A minibinder for ribosomal protein L7/L12

The target was ribosomal protein L7/L12 from Vibrionaceae, and the sequence used may represent a single domain of it.

Target sequence: MQKSQLIAEQKFNVLLTAADGKKVDIIQAVKDATGLSLIESKSVVENLPAVLREKLPKAEAETLEKALEAAGAAVEIKPVQ

Starting binder, 79 residues: SNREIIEEAERIIKKLKYLKKKGYDEEKIIELGRKKVEEMAEKFGGDEEMWEYIKQLANIADSVDMIVEVFEFLIRKLQ

Predicted starting complex, target first:
């Protein structure tokens, strides 16, 4: 009981692994996820795989994954170690 | 009006796809698409922030498929 309360919550990295959908939609989703400029977001989409965000709570990583997948991207969520 | 903009964008999409299918120079097709965005922004006016964003998308487009996607994005934004 007490030991489980001391364990830090697991954090996750979100990786973009493929961009098979419409490129404009995926670039927009990357821009929204990262705060990068359009040019920078396009560069990310062209240089896959890419880490988009790091050390997110699980719920936040899953929300981001769904947004990116809706745009036509393939996404991996990896626990941080 | 949004309807007029959408109809013009649909006509442009058809033309760009036709030129690609016929084997025209891809860079010239992309540049035609960029010119059409600028012409539409001037012709229809309205939301300047939107038109500036659409122009930026057109400027980073590097394939005919991508410049077509810019017009598809415009249509979705107005629907």
């Amino acid at each position: 009981m007490q030991k489980s309360q001391l364990i830090a919550e697991q954090k996750f990295n979100v990786l973009l692994t493929a961009a098979d959908g419409k490129k404009v939609d995926i670039i927009q989703a990357v821009k929204d996820a990262t705060g990068l400029s359009l040019i920078e977001s396009k560069s990310v989409v062209e240089n896959l795989p890419a880490v988009l965000r790091e050390k997110l709570p699980k719920a936040e990583a899953e929300t981001l994954e769904k947004a990116l997948e809706a745009a036509g991207a393939a996404v991996e969520i990896k626990p941080v170690q | 009006s949004n309807r007029e903009i959408i109809e013009e964008a649909e006509r442009i999409i058809k033309k760009l796809k036709y030129l690609k299918k016929k084997g025209y120079d891809e860079e010239k097709i992309i540049e035609l698409g960029r010119k059409k965005v600028e012409e539409m922004a001037e012709k229809f006016g309205g939301d300047e922030e939107m038109w500036e964003y659409i122009k930026q998308l057109a400027n980073i487009a590097d394939s005919v498929d991508m410049i077509v996607e810019v017009f598809e994005f415009l249509i979705r934004k107005l629907q």

The site on the target was mostly helical. It combined nonpolar side chains (Val24, Ile27, Leu38 and Ile39) with polar and charged ones (Lys23, Asp25, Gln28, Lys42, Glu46 and, in a loop, Lys22). The binder faced it with helix 3, helix 4 and the loop between them.

All structures and outcomes were computed predictions, and nothing was measured at the bench. Every replacement was made in the binder, with each candidate built from the best design so far and compared against it.

1. Gln56Phe + Asp62Asn. Gln56 in helix 3 rested against target Leu38, while Asp62 in the loop formed salt bridges with target Lys23 and Lys42 and lay near target Glu46. The pair was predicted to be strongly deleterious, and no reliable binding pose emerged. Removing a negative charge beside two lysines was a plausible cause, though the bulky phenylalanine may also have contributed.

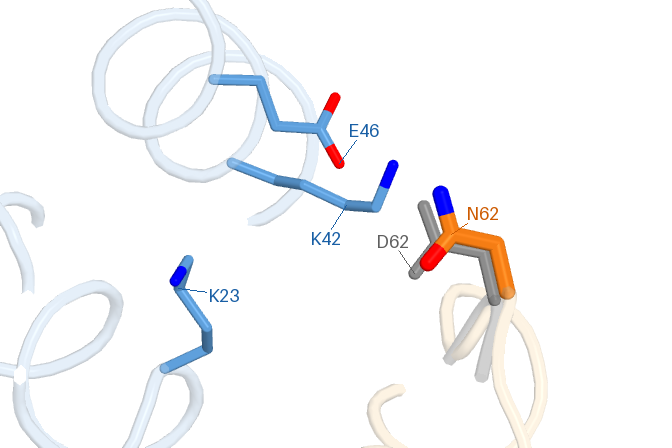
Asp62Asn is shown with target Lys23, Lys42 and Glu46, with the old side chain gray, the new one orange and target residues blue. Only one of the repeated predictions is pictured each time, with dashes for its possible hydrogen bonds; the text counts only contacts that most of the models share.

2. Ile60Val + Asp62Gln. Ile60 in helix 3 lay against target Lys42, one of the salt-bridge partners of Asp62. The predicted effect was strongly deleterious, with the binder's placement left uncertain. Valine offers less nonpolar surface and glutamine has no charge, so both could have loosened the hold on that lysine.

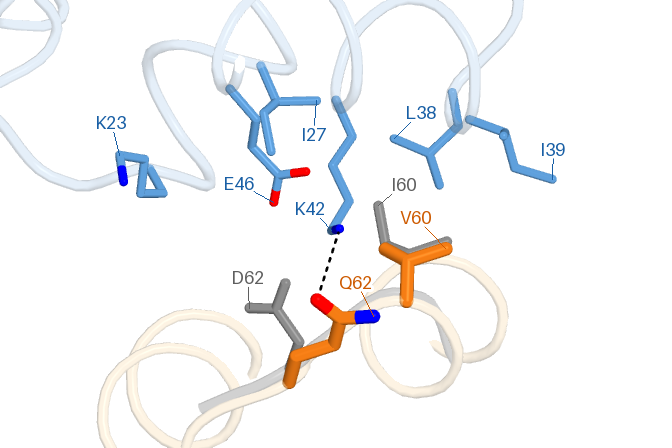
Ile60Val + Asp62Gln is shown with target residues including Lys23, Leu38, Lys42 and Glu46.

3. Val70Arg + Glu72Met. In helix 4, Val70 only grazed target Val24, and Glu72 formed a salt bridge with target Lys22. This candidate was predicted to be strongly deleterious and could not be placed with confidence. Removing an acid while adding a base probably suited the lysine-rich site poorly.

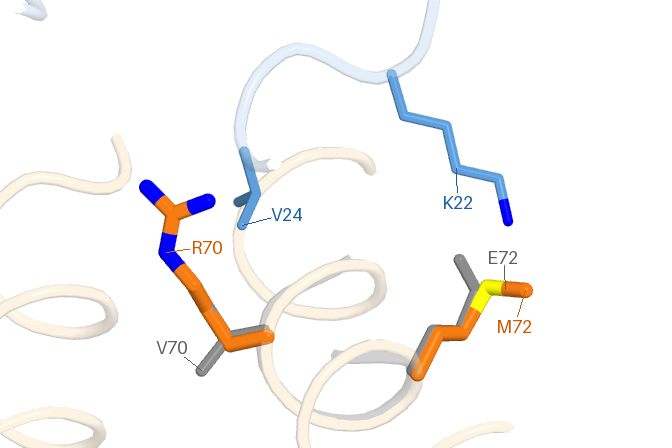
Val70Arg + Glu72Met is overlaid on the earlier design's pose, beside target Lys22 and Val24.

4. Ile60Lys + Met66Trp. Ile60 touched target Lys42, and Met66 in helix 4 nestled against target Lys23, Val24 and Lys42. Together the replacements were predicted to be severely deleterious. No dependable pose remained to inspect, but the new lysine might have repelled target Lys42, and tryptophan might have been too large for the methionine's space.

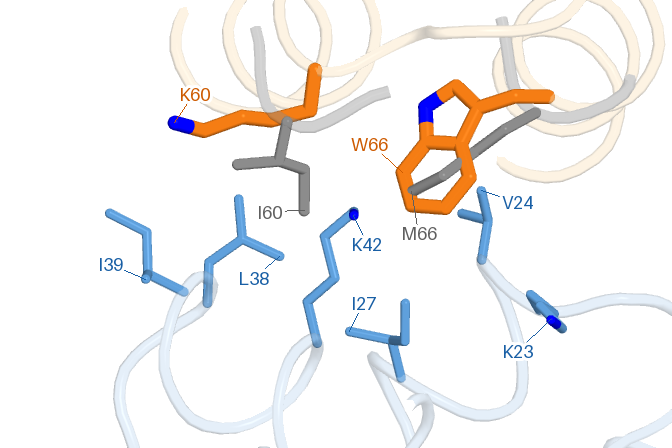
Ile60Lys + Met66Trp appears with target residues including Lys23, Val24, Leu38 and Lys42.

5. Ile60Met + Met66Tyr. The same two binder residues, which shared contact with target Lys42, received different side chains. A deleterious effect was predicted, and the pose was again unresolved. Methionine kept position 60 nonpolar but lacked isoleucine's branched shape, while a rigid tyrosine ring may have fitted position 66 less well than a flexible chain.

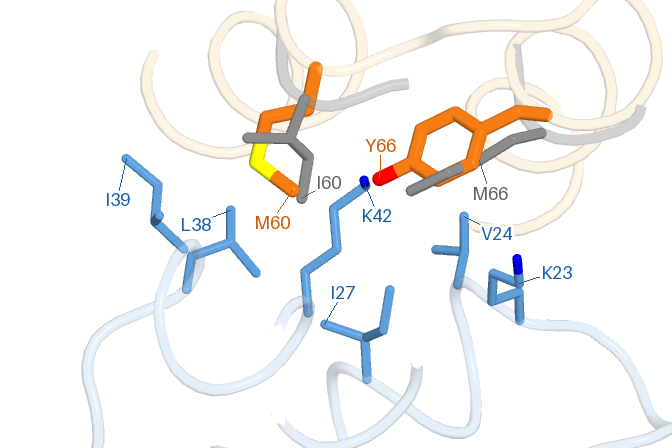
Ile60Met + Met66Tyr is drawn with target residues including Val24, Ile27, Ile39 and Lys42.

6. Leu57Tyr + Ile60Asp. Leu57 in helix 3 spanned target Val24 and Leu38, one turn from the contact of Ile60 with target Lys42. The combination was predicted to be strongly deleterious, with no convincing pose. Burying polar groups means stripping away their water, a cost that probably outweighed any attraction between the aspartate and the lysine.

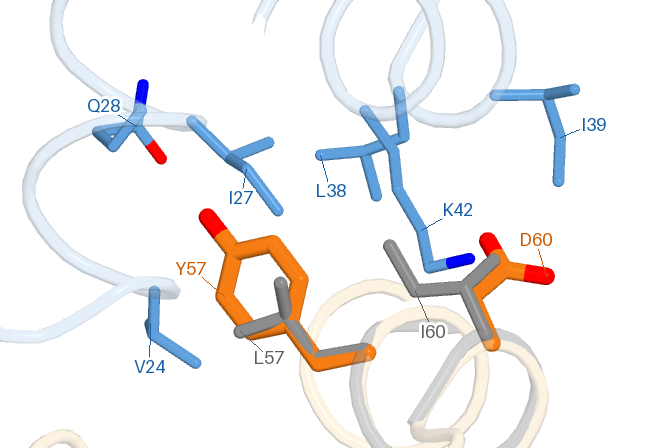
Leu57Tyr + Ile60Asp is superimposed on the earlier design's pose, near target Val24, Leu38 and Lys42.

7. Tyr53Leu + Glu69Asn. Tyr53 in helix 3 hydrogen-bonded to target Gln28 and leaned on it and on target Leu38. Glu69 in helix 4 touched target Lys22 and Val24 and hydrogen-bonded to the backbone of target Lys23 and Val24. The pair was predicted to be beneficial, and both replacements were carried forward. Leu53 kept the packing without the hydrogen bond, and Asn69 kept the backbone bonds. Binder Phe73 gained contact with target Asp25, as did binder Arg76 with target Lys22. The shorter, neutral asparagine may have let helix 4 settle more snugly, but neither replacement was tested alone.

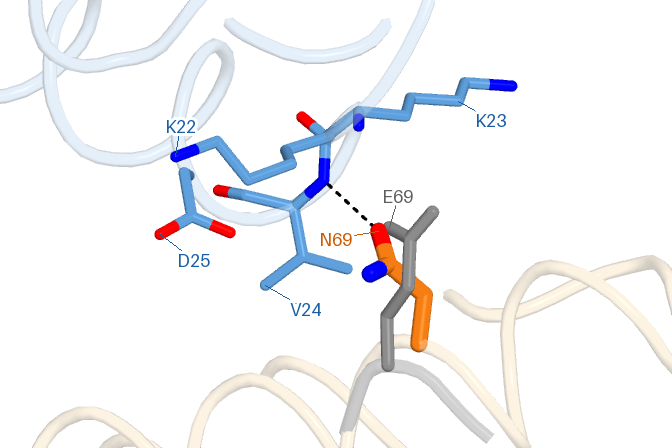
Glu69Asn is shown beside target Lys22, Lys23, Val24 and Asp25.

8. Leu53Phe + Val70Gln. Leu53 sat against target Gln28 and Leu38, while Val70 brushed target Val24. The change was predicted to be strongly deleterious. Both new residues kept those contacts, although binder Gln56 lost touch with target Leu38. That small difference did not explain so large an effect.

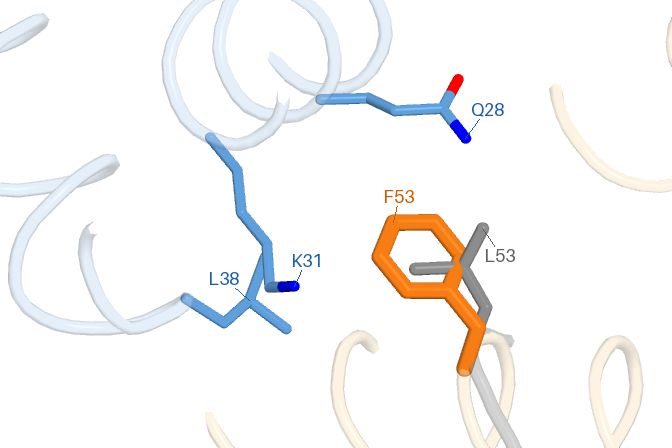
Leu53Phe appears with target Gln28, Lys31 and Leu38.

9. Ile60Met + Asp62Glu. Ile60 now contacted target Leu38, Ile39 and Lys42, and Asp62 paired with target Lys42 near target Glu46. This pair was predicted to be deleterious. Met60 kept the same partners, but Glu62 lost the salt bridge while staying near the like charge. Binder Leu53 also lost its packing with target Gln28, and binder Arg76 with target Lys22. The longer acid may have placed its charge less favorably, though the methionine's share was unknown.

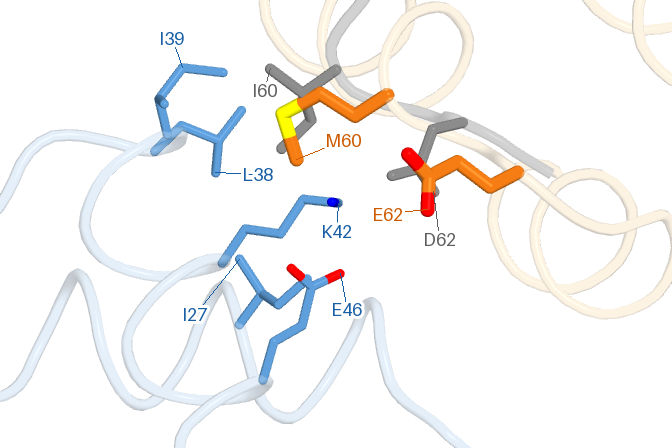
Ile60Met + Asp62Glu is drawn with target Ile27, Leu38, Ile39, Lys42 and Glu46.

10. Asn69Ser + Phe73Tyr. Asn69 hydrogen-bonded to the backbone of target Lys23 and Val24, and Phe73 in helix 4 covered target Val24, Asp25 and Gln28. The prediction was deleterious. Tyr73 retained the ring's contacts, whereas Ser69 lost the hydrogen bonds and only skimmed target Val24. Serine was probably too short to reach the backbone.

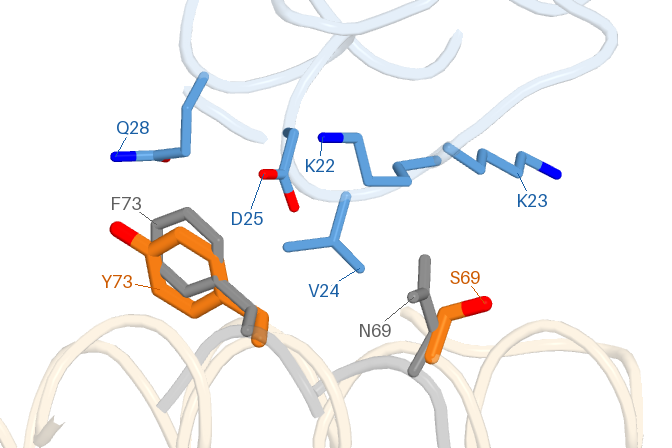
Asn69Ser + Phe73Tyr is shown with target Lys22, Lys23, Val24, Asp25 and Gln28.

11. Val64Ala + Arg76Lys. In helix 4, Val64 had no lasting contact with the target. Arg76 formed a salt bridge with target Asp25 but also pressed against the positively charged target Lys22. Predicted to be beneficial, this candidate became the best design so far, and both replacements were kept. Lys76 preserved the salt bridge without approaching target Lys22, against which binder Glu72 now packed. Relief of charge repulsion was a likely reason, although an indirect effect of Ala64 could not be excluded.

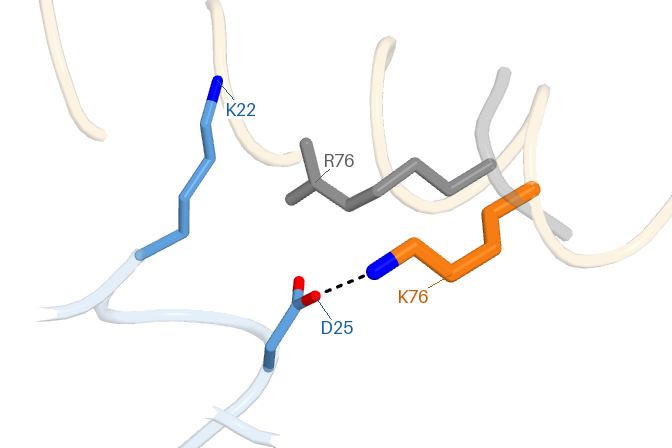
Arg76Lys appears beside target Lys22 and Asp25.

12. Gln56Glu + Leu57Glu. Both original residues touched target Leu38, and Leu57 also reached target Val24. The two acids were predicted to be strongly deleterious, leaving no trustworthy pose. Charged groups were probably poor partners for these nonpolar side chains, despite the lysines elsewhere in the site.

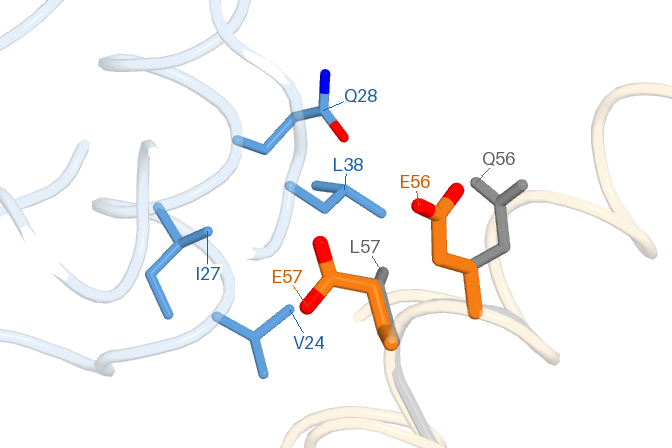
Gln56Glu + Leu57Glu is overlaid on the earlier design's pose, with target Val24, Ile27, Gln28 and Leu38.

13. Leu57Glu + Glu72Phe. Leu57 lay across target Val24 and Leu38, and Glu72 met target Lys22 through both packing and a salt bridge. A severely deleterious effect was predicted, and the binder's position was uncertain. The pair put a charge into a hydrophobic contact and took one from an ion pair, and either could have been responsible.

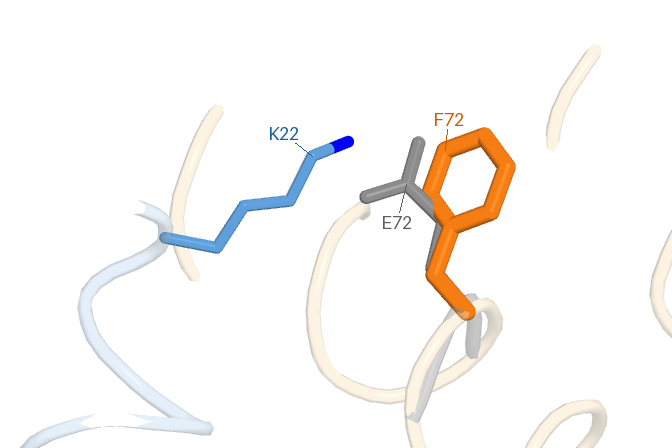
Glu72Phe is superimposed on the earlier design's pose, next to target Lys22.

14. Met66Glu + Asn69Glu. Met66 contacted target Lys23, Val24 and Lys42, beside the bonds from Asn69 to the target backbone. The candidate was predicted to be strongly deleterious and had no well-defined pose. Because Glu69 had made those backbone bonds in the starting design, suspicion fell more on the charge at position 66, though it was not tested alone.

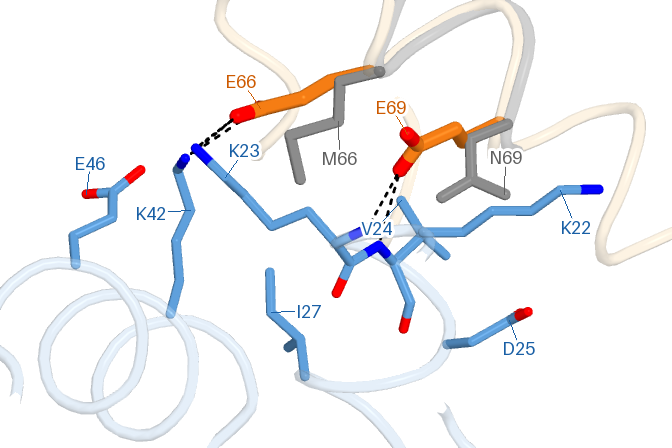
Met66Glu + Asn69Glu is drawn with target residues including Lys22, Lys23, Val24 and Lys42.

15. Leu57Phe + Lys76Tyr. Leu57 touched target Val24 and Leu38, and Lys76 paired with target Asp25. The net effect was predicted to be neutral, so neither replacement was kept. Phe57 additionally reached target Ile27 and Gln28, and binder Asn69 gained a hydrogen bond to target Asp25. However, Tyr76 made no persistent contact, and binder Gln56 lost target Leu38. Broader packing may have offset the missing salt bridge.

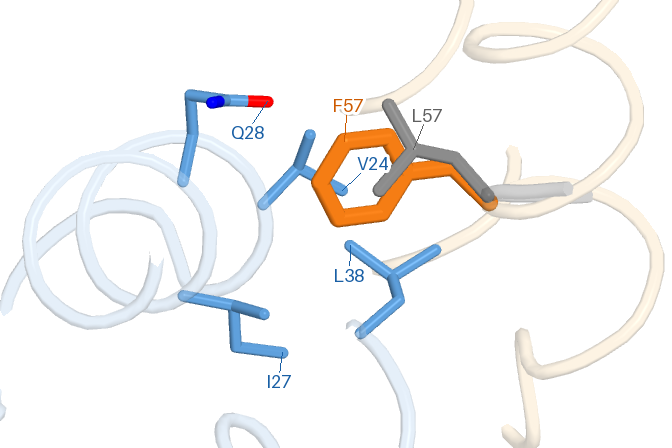
Leu57Phe is shown with target Val24, Ile27, Gln28 and Leu38.

16. Leu53Val + Glu72Asp. Leu53 rested on target Gln28, and Glu72 lay along target Lys22 in a salt bridge. Shortening both was predicted to be deleterious. Val53 hardly reached its partner, and Asp72 kept the salt bridge without the packing. Although binder Ile60 gained contact with target Ile27, the lost reach apparently mattered more.

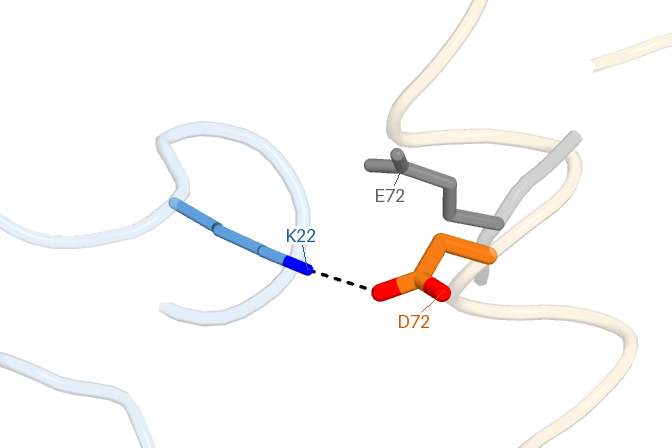
Glu72Asp appears next to target Lys22.

17. Leu57Trp + Asn69Phe. Leu57 contacted target Val24 and Leu38, while Asn69 touched target Lys22 and Val24 and bonded to the nearby backbone. These replacements were predicted to be strongly deleterious, and no credible pose was found. A phenylalanine side chain cannot make those hydrogen bonds, and two large rings may have crowded target Val24.

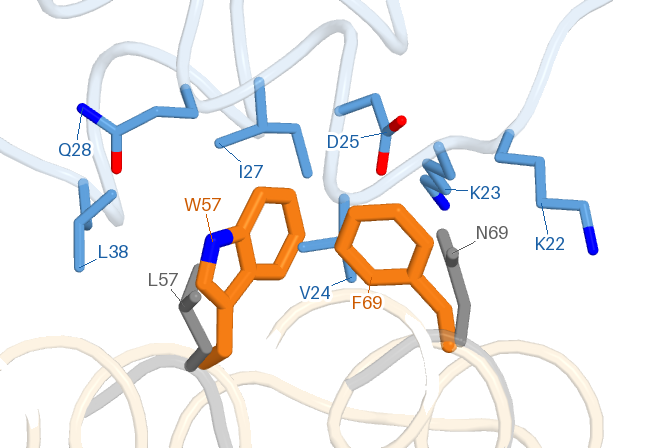
Leu57Trp + Asn69Phe is overlaid on the earlier design's pose, near target Lys22, Lys23, Val24 and Leu38.

18. Asp62Glu + Met66Phe. Asp62 formed a salt bridge with target Lys42, and Met66 sat against target Lys23, Val24 and Lys42. The predicted outcome was deleterious. Glu62 kept the salt bridge this time, Phe66 exchanged target Lys23 for Ile27, and binder Glu72 lost its packing with target Lys22. The ring may have shifted the fit, but the longer acid could also have contributed.

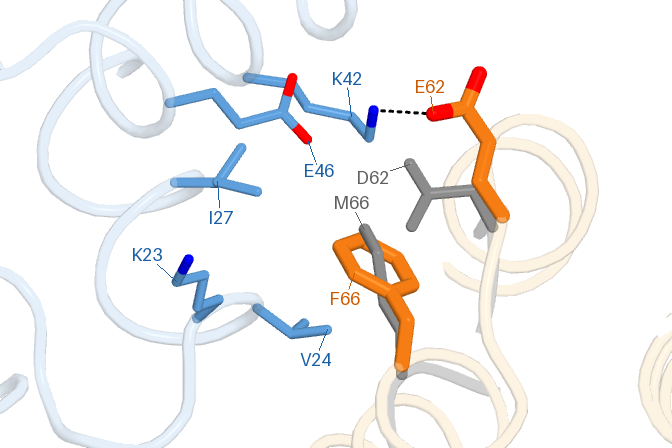
Asp62Glu + Met66Phe is drawn with target Lys23, Val24, Ile27, Lys42 and Glu46.

19. Ile60Glu + Phe73Gly. Ile60 lay against target Leu38, Ile39 and Lys42, and Phe73 covered target Val24 and Gln28. The pair was predicted to be severely deleterious, with no reliable placement. The likely cause was the loss of nonpolar packing from both helices, and glycine may also have destabilized helix 4.

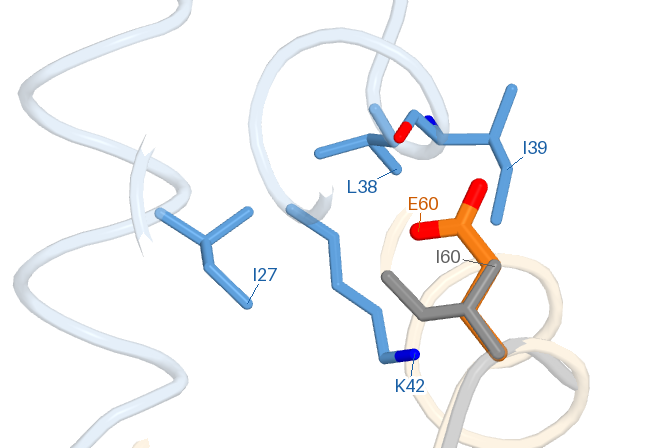
Ile60Glu is superimposed on the earlier design's pose, with target Ile27, Leu38, Ile39 and Lys42.

The best design overall was candidate 11, carrying Tyr53Leu + Val64Ala + Glu69Asn + Arg76Lys. Relative to the start, this set was predicted to be strongly beneficial, and the interface was modelled with confidence.

Final sequence: SNREIIEEAERIIKKLKYLKKKGYDEEKIIELGRKKVEEMAEKFGGDEEMWELIKQLANIADSADMIVNVFEFLIKKLQ

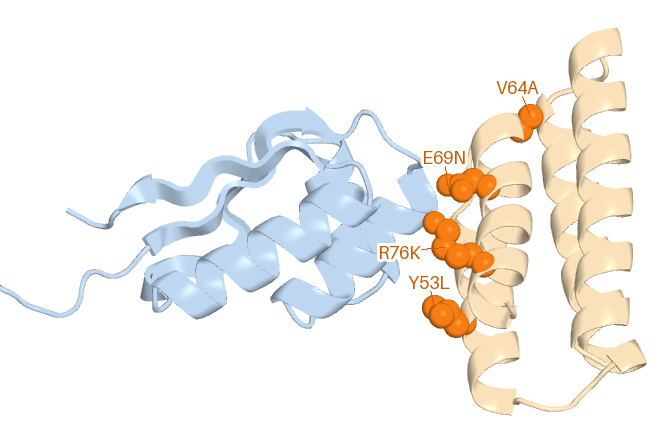
The whole final complex is shown with the target pale blue, the binder pale orange and the side chains that differ from the start as orange spheres.

For this target, the predictions favored a nonpolar core in which binder Leu57, Ile60, Met66 and Phe73 covered target Val24, Leu38, Ile39 and neighboring side chains. Binder Leu53 and Gln56 extended the packing over target Gln28 and Leu38. Isoleucine at 60 and methionine at 66 were never bettered, while position 57 appeared to have room for phenylalanine.

Around that core, the predictions favored polar side chains of the right length: asparagine at binder position 69 for the backbone of target Lys23 and Val24, aspartate at 62 for target Lys42, glutamate at 72 for target Lys22, and lysine at 76 for target Asp25.

Since replacements came in pairs, these preferences for single positions remained inferences. The predictions disfavored binders with a charge at 57, 60 or 66, an aromatic ring at 66 or 69, no acid at 62 or 72, a long polar residue at 70, or a side chain too short to reach the target at 53, 69 or 73.